# A minibinder on the helical face of RstC

The surface of the RstC protein that this minibinder covered was mostly helical, with acidic side chains at one end and a largely hydrophobic stretch toward the other. The target's N-terminal loop completed the site.

Target sequence: MSLKPYTLMDVYDSLEDLNNMALYLRSGAYTDEIAHQVQNLICDKIIDLQGIVSFIRLSPSLNPQLQALTEPSL

The 93-residue starting binder: PSELELTLMRLREAASSPEVVEDIGYFLLFIARQNELSEEDRELLRDFIEEMYEFIEENLGGESEERLEKLYSIFDAVGEAVDRKEAEAKAAQ

Predicted complex (target, then binder):
Amino acid sequence: MSLKPYTLMDVYDSLEDLNNMALYLRSGAYTDEIAHQVQNLICDKIIDLQGIVSFIRLSPSLNPQLQALTEPSL
Amino acid sequence: PSELELTLMRLREAASSPEVVEDIGYFLLFIARQNELSEEDRELLRDFIEEMYEFIEENLGGESEERLEKLYSIFDAVGEAVDRKEAEAKAAQ
């Protein structure tokens, strides 16, 4: 598996996705089956967002975000 | 060492306060949910979960019962996600 450096932009994107899904549910323009699918997507996105935030909070402890692409200074 | 193994080494070193251990758990839960996990990845994660249970017991015994229960439950959830990924991998064979 591979890891990427998560940033505040990833948090912003996740919040935007959540907002869009919540606005869709408020619209009332859906079947019960679709509503359940969107609710599950919201729950999954919240878990993902929590993990992204936790990664960002850990970054100072993980020192340069564990990227193999960071070159040594000469 | 794999990218996951290096990450776990750093998280092990970072483990300190209850807040940091909580963040480690949530991050690993995200990782276990969002990625296909090799057999090696699952073994590494299971070993790390046991290490975190030991860390909590040995170092965070002064925390409230509610806080400790939450910490254990987060790593339980990581283990459940790893188990789910193992079942999915075997069903795909």
């Amino acid at each position: 598996m591979s890891l990427k450096p998560y940033t505040l932009m990833d948090v912003y994107d996740s919040l935007e996705d959540l907002n869009n899904m919540a606005l869709y549910l408020r619209s009332g323009a859906y079947t019960d089956e679709i509503a359940h699918q969107v609710q599950n997507l919201i729950c999954d996105k919240i878990i993902d967002l929590q993990g992204i935030v936790s990664f960002i909070r850990l970054s100072p402890s993980l020192n340069p975000q564990l990227q193999a692409l960071t070159e040594p200074s000469l | 060492p794999s990218e996951l193994e290096l990450t776990l080494m750093r998280l092990r070193e970072a483990a300190s306060s209850p807040e940091v251990v909580e963040d480690i758990g949530y991050f690993l839960l995200f990782i276990a949910r969002q990625n296909e996990l090799s057999e090696e990845d699952r073994e590494l994660l299971r070993d790390f979960i046991e290490e975190m249970y030991e860390f909590i017991e040995e170092n965070l015994g002064g925390e409230s019962e509610e806080r400790l229960e939450k910490l254990y439950s987060i790593f339980d959830a990581v283990g459940e996600a790893v188990d789910r990924k193992e079942a999915e991998a075997k069903a795909a064979q």

Every structure and binding outcome here was computed, not measured. Each step made one or two changes to the current lead, meaning the best design up to that point.

## The N-terminal loop and the polar patch at Ser54

Step 1 combined E3L/D41T, and predicted binding fell far behind that of the starting design. Glu3, in the binder's first helix, had rested against target Ser2 and Leu3 and hydrogen-bonded to the backbone of that leucine. Asp41, in the binder's third helix, had touched target Met1. The variant could not be placed reliably on the target. A leucine side chain cannot make the glutamate's hydrogen bond, which offered one explanation, but this step could not separate the two changes.

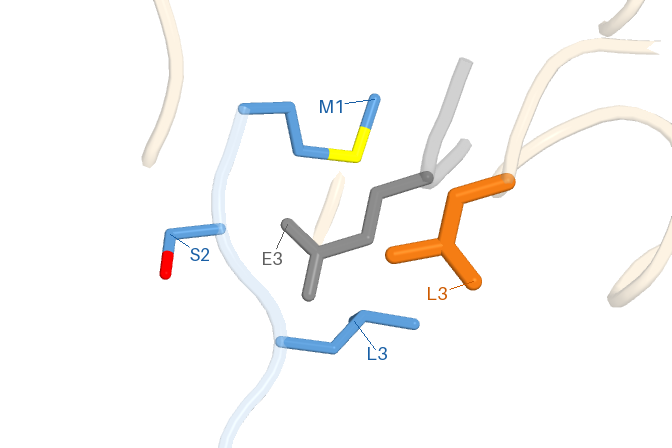
E3L beside target Met1, Ser2 and Leu3, with the old side chain in gray, the new one in orange and the target's residues in blue. The close-ups each come from a single predicted structure, whose polar contacts are dashed; the text follows the consensus of the predictions, so the two can differ.

Step 2, E3Y/L4W, came out about level with the current lead in predicted binding. Binder Tyr3 still touched target Leu3, but gave up the backbone hydrogen bond and the contact with target Ser2. Next door, binder Trp4 lay against target Met1, as leucine had, and binder Phe27 gained a contact with target Leu3. Perhaps the added nonpolar packing made up for the missing bond. The starting design stayed in place.

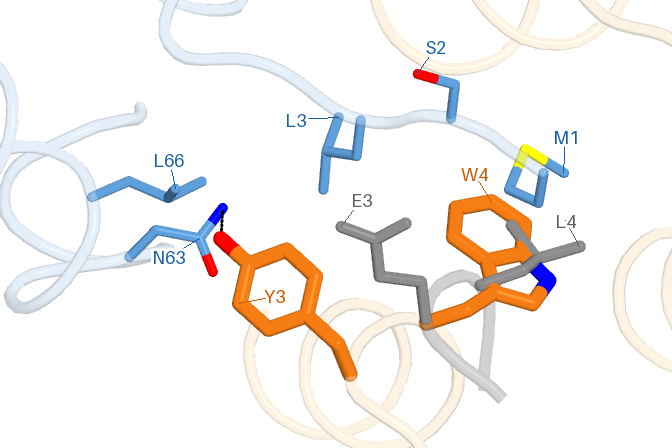
E3Y/L4W with target Met1, Ser2, Leu3, Asn63 and Leu66.

Relative to the current lead, L4Y/D23N in step 3 was predicted to disfavor the complex. Asp23, in the binder's second helix, had made a hydrogen bond to target Ser54 and a salt bridge to target Arg57. Asparagine, similar in shape but neutral, kept the hydrogen bond and lost the bridge. Meanwhile, binder Tyr4 found no steady partner, binder Asp41 left target Met1, and binder Phe27 left target Leu58. The missing charge was a plausible cost, although the lost packing could also have mattered.

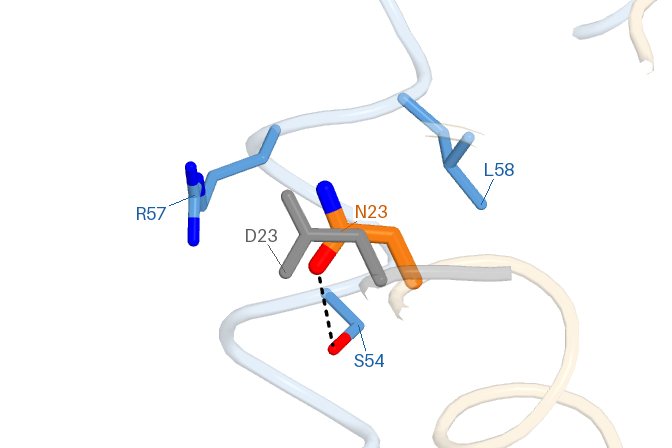
D23N with target Ser54, Arg57 and Leu58.

## Around target Gly51 and Met1

In step 4, F30L appeared highly beneficial to predicted binding. Binder Phe30, in the second helix, had sat against target Tyr6, Asp48, Gly51 and Ile52, and leucine kept those same neighbors. Binder Phe27 also reached target Leu62.

Why might a smaller residue have helped? Glycine has no side chain, so another helix can approach it closely. Leucine may have fitted over target Gly51 more comfortably than a rigid ring, though the contacts alone did not establish that. F30L was carried forward in the new lead.

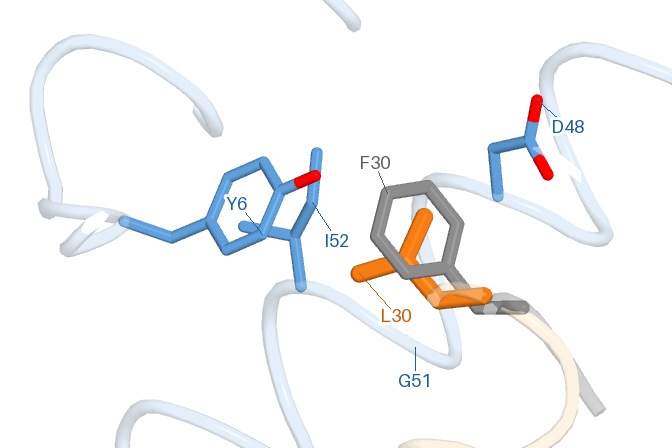
F30L among target Tyr6, Asp48, Gly51 and Ile52.

With L4Y/D41L, in step 5, computed affinity diminished against this new lead. Binder Tyr4 now touched target Leu3 as well as Met1, while binder Leu41 lost the aspartate's contact with Met1. Binder Glu3 lost its packing and backbone hydrogen bond with target Leu3, and binder Ile31 came off target Met1. There were gains too, as binder Arg10 bonded to the backbone of target Leu62 and binder Phe27 met target Leu3. These apparently did not repay the disturbance around the loop, and neither change was kept.

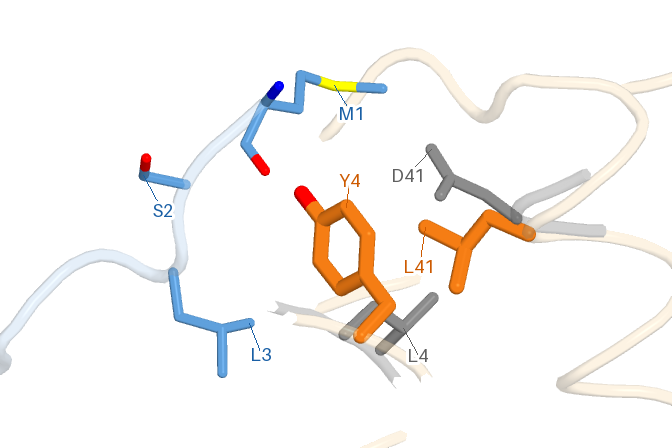
L4Y/D41L with target Met1, Ser2 and Leu3.

## The hydrophobic surface from Ile47 to Leu62

Step 6, F27D, gave roughly equal predicted affinity. Phe27, in the binder's second helix, had lain against target Phe55, Leu58 and Leu62, and aspartate kept all but Leu62. Binder Leu37 took up a contact with target Met1 as binder Ile31 lost one, and binder Glu3 lost a hydrogen bond that it made to target Ser2 in the current lead. You might have expected a penalty for putting a charge beside such oily neighbors, and the contacts did not explain its absence. The lead kept its phenylalanine.

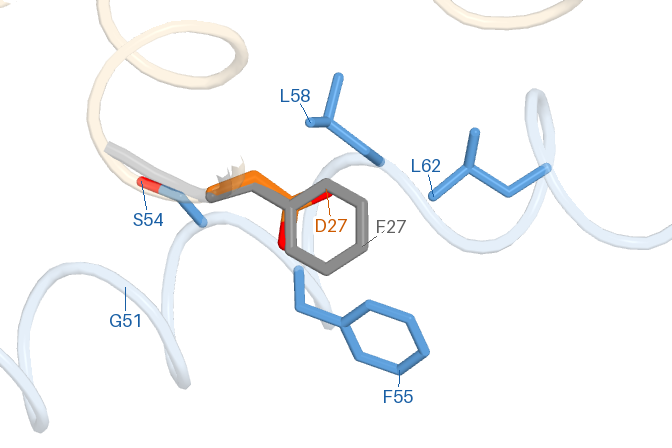
F27D with target Gly51, Ser54, Phe55, Leu58 and Leu62.

In step 7, modelled binding by the L29R variant trailed the current lead by a wide margin. Leu29, on the binder's second helix, had made a hydrophobic contact with target Ile47. With arginine there, no dependable bound arrangement emerged. A long, charged side chain was probably a poor partner for isoleucine, and because this change came alone, the loss could be assigned to position 29.

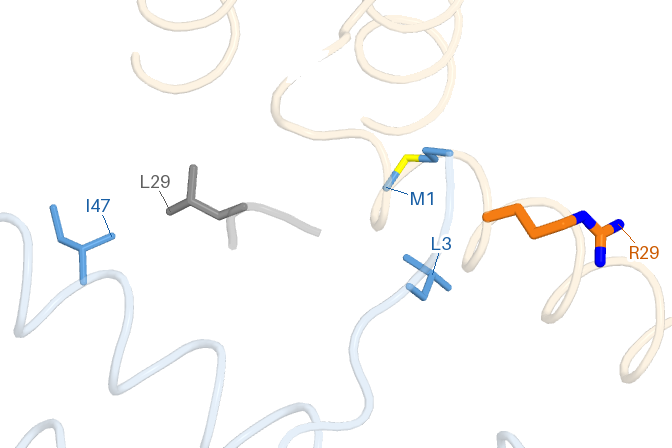
L29R laid onto the earlier design's pose, with target Met1, Leu3 and Ile47.

Step 8, R10V/I31M, was a regression in predicted binding. In the binder's first helix, Val10 kept the arginine's contact with target Leu62 and added target Gln65. In its second, Met31 touched target Met1 and Leu3, just as isoleucine had. The visible losses lay elsewhere, in the hydrogen bond from binder Glu3 to target Ser2 and the contact between binder Asp41 and target Met1. The cost may have been indirect, and neither change could be singled out.

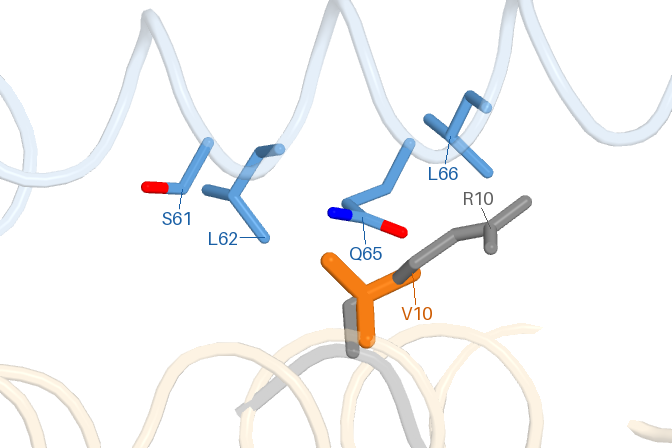
R10V with target Ser61, Leu62, Gln65 and Leu66.

In step 9, F27N seemed to leave predicted complex formation about where the current lead had it. Like aspartate, binder Asn27 stayed against target Phe55 and Leu58 and let go of Leu62, with the same shifts around the target's N-terminal loop. Two small polar residues had now roughly matched phenylalanine, suggesting that the ring brought little net benefit. The lead was unchanged.

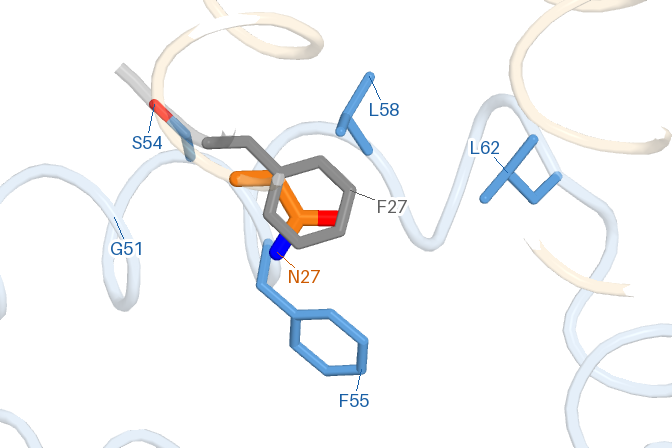
F27N with target Gly51, Ser54, Phe55, Leu58 and Leu62.

## Polar contacts on the target's loop and helix

E3H/R10L, in step 10, appeared severely detrimental to computed binding. Binder Glu3 had hydrogen-bonded to target Ser2 and the backbone of target Leu3, while binder Arg10 had leaned on target Leu62. The variant's position was too uncertain for new contacts to be read. Losing the carboxylate may have loosened the first helix from the loop, but the change at position 10 could have contributed.

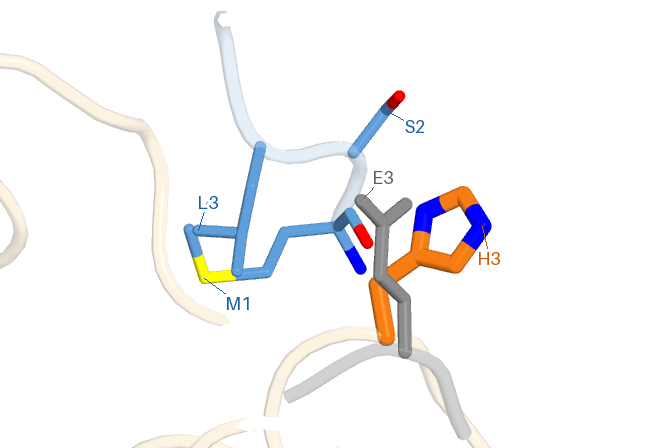
E3H laid onto the earlier design's pose, with target Met1, Ser2 and Leu3.

Step 11 brought R33H/D41M, and expected affinity dropped below the current lead's. Arg33, in the binder's second helix, had formed salt bridges with target Asp44 and Asp48 while resting on Ile47. Histidine, shorter and mostly neutral, touched Asp44 and hydrogen-bonded to Asp48, with no salt bridge. Binder Met41 kept the contact with target Met1, binder Gln34 gained a hydrogen bond to target Tyr6 and packing against Asp48, and binder Phe27 lost target Leu62. Lost charge pairing was a likely cause, though the paired changes left that open.

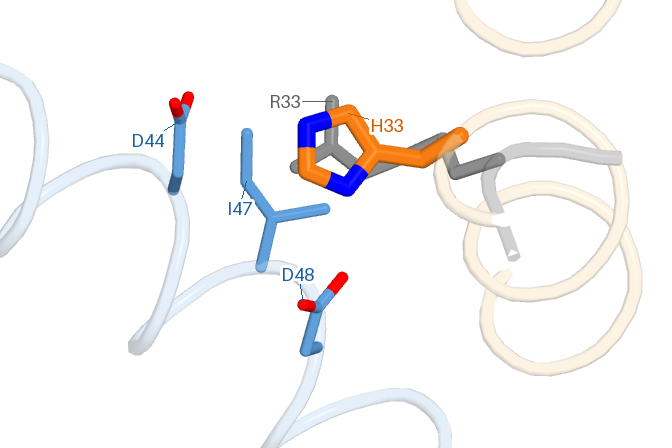
R33H with target Asp44, Ile47 and Asp48.

Step 12 took E3L alone, and the result was a loss of predicted affinity. The binder's new leucine touched target Leu69, giving up all of the glutamate's packing and hydrogen bonds with target Ser2 and Leu3. This supported the idea that Glu3 helped hold the loop. The drop was less severe than in step 1, but that variant also carried D41T and came from a different lead, so the two were not directly comparable.

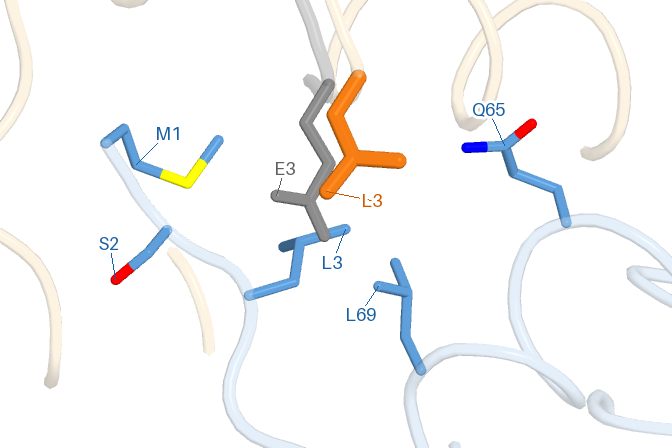
E3L with target Met1, Ser2, Leu3, Gln65 and Leu69.

For D23L/D41E, in step 13, predicted binding fell far short of the current lead's. Binder Asp23 had engaged target Ser54, Arg57 and Leu58, and binder Asp41 had touched target Met1. The variant gave no trustworthy placement. Glutamate preserved the charge at position 41, whereas leucine at 23 could offer neither a hydrogen bond nor a salt bridge. Chemistry pointed toward position 23, although this step did not isolate it.

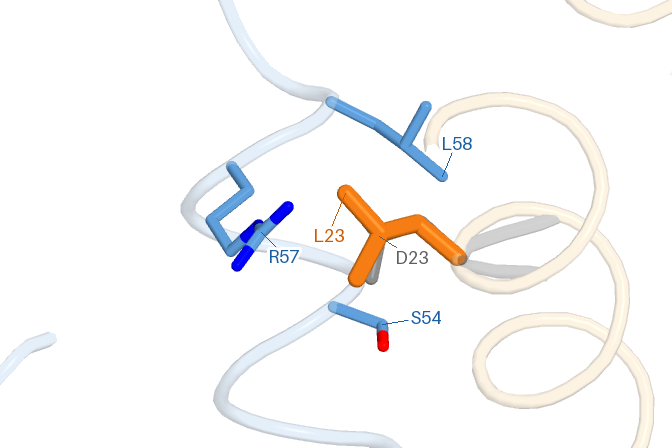
D23L laid onto the earlier design's pose, with target Ser54, Arg57 and Leu58.

Step 14, R33Y, marked a setback in modelled binding. Binder Tyr33 still lay against target Ile47, but the salt bridges to target Asp44 and Asp48 were gone. Binder Arg10 gained a hydrogen bond to the backbone of target Leu62, while binder Phe27 lost touch with that residue. Taken with the histidine variant, this single change suggested that the acidic patch favored a positive charge.

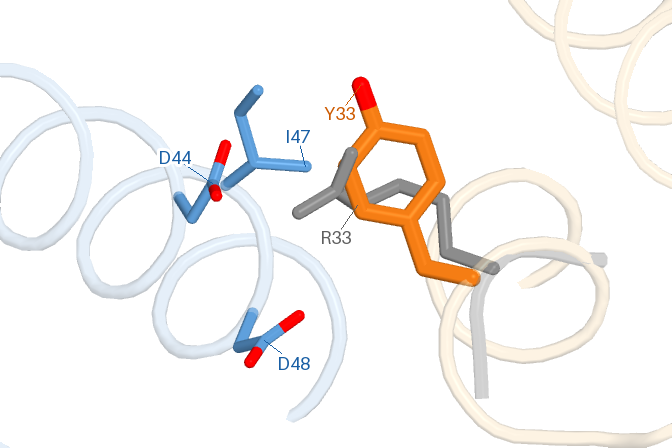
R33Y with target Asp44, Ile47 and Asp48.

In step 15, D23A was predicted to disfavor the complex strongly relative to the current lead. Alanine removed the binder carboxylate that had paired with target Ser54 and Arg57, and no reliable complex was obtained. This time there was no second change to share the blame. Across the variants at position 23, asparagine had kept the hydrogen bond and accompanied a milder loss than leucine or alanine, so both charge and hydrogen bonding probably counted.

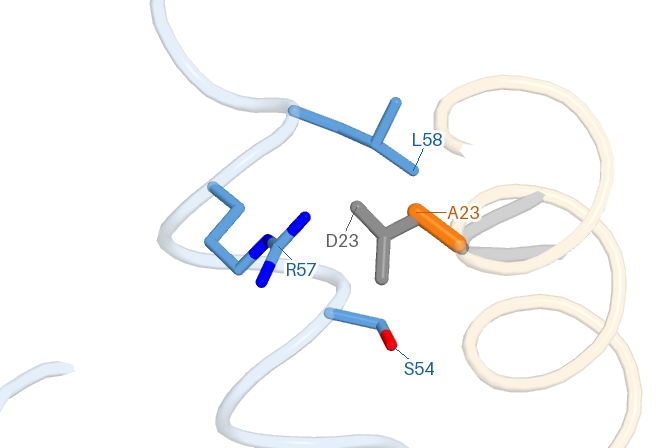
D23A laid onto the earlier design's pose, with target Ser54, Arg57 and Leu58.

In step 16, Y26R/I31V appeared beneficial to predicted binding. Both changes lay in the binder's second helix. Tyr26 had simply rested against target Gln50, and arginine kept that contact while adding a hydrogen bond, a natural pairing of a flexible donor with an amide. Binder Val31, smaller than isoleucine, still touched target Met1 and Leu3. Binder Leu37 gained target Met1, while binder Glu3 lost its hydrogen bond to target Ser2 and binder Phe27 lost target Leu62. The new bond was an attractive explanation, but neither change was tried alone. Both were carried forward.

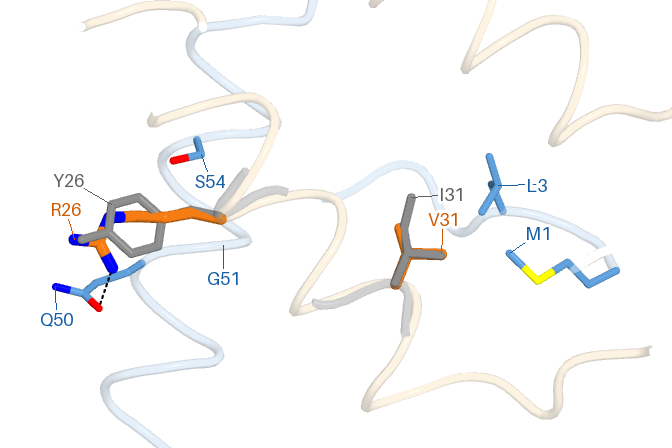
Y26R/I31V with target Met1, Leu3, Gln50, Gly51 and Ser54.

## The whole interface

The best design of the series carried Y26R/F30L/I31V. It ranked far above the start in predicted binding, and its interface was modelled with confidence.

Final sequence: PSELELTLMRLREAASSPEVVEDIGRFLLLVARQNELSEEDRELLRDFIEEMYEFIEENLGGESEERLEKLYSIFDAVGEAVDRKEAEAKAAQ

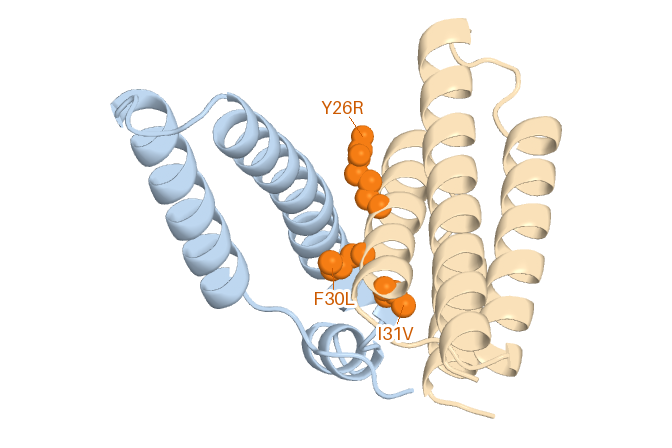
The final complex, with the target in pale blue, the binder in pale orange and the side chains that differ from the start as orange spheres.

So what did RstC want from a binder? The predictions favored an interface carried mainly by the second helix, with binder Asp23 facing target Ser54 and Arg57, and binder Arg33 facing target Asp44 and Asp48. Between them, they favored leucine at binder position 29 against target Ile47, and leucine over phenylalanine at position 30 against target Gly51. Binder Arg26 and Val31 were favored as a pair, and binder Glu3 supplied a hydrogen-bond acceptor for the target's N-terminal loop.

Binder position 27 tolerated small polar residues, while positions 4, 10 and 41 were never changed alone, so their preferences stayed unresolved. The predictions argued against removing the charge at 23 or 33, putting arginine at 29, or trading the glutamate at 3 for leucine.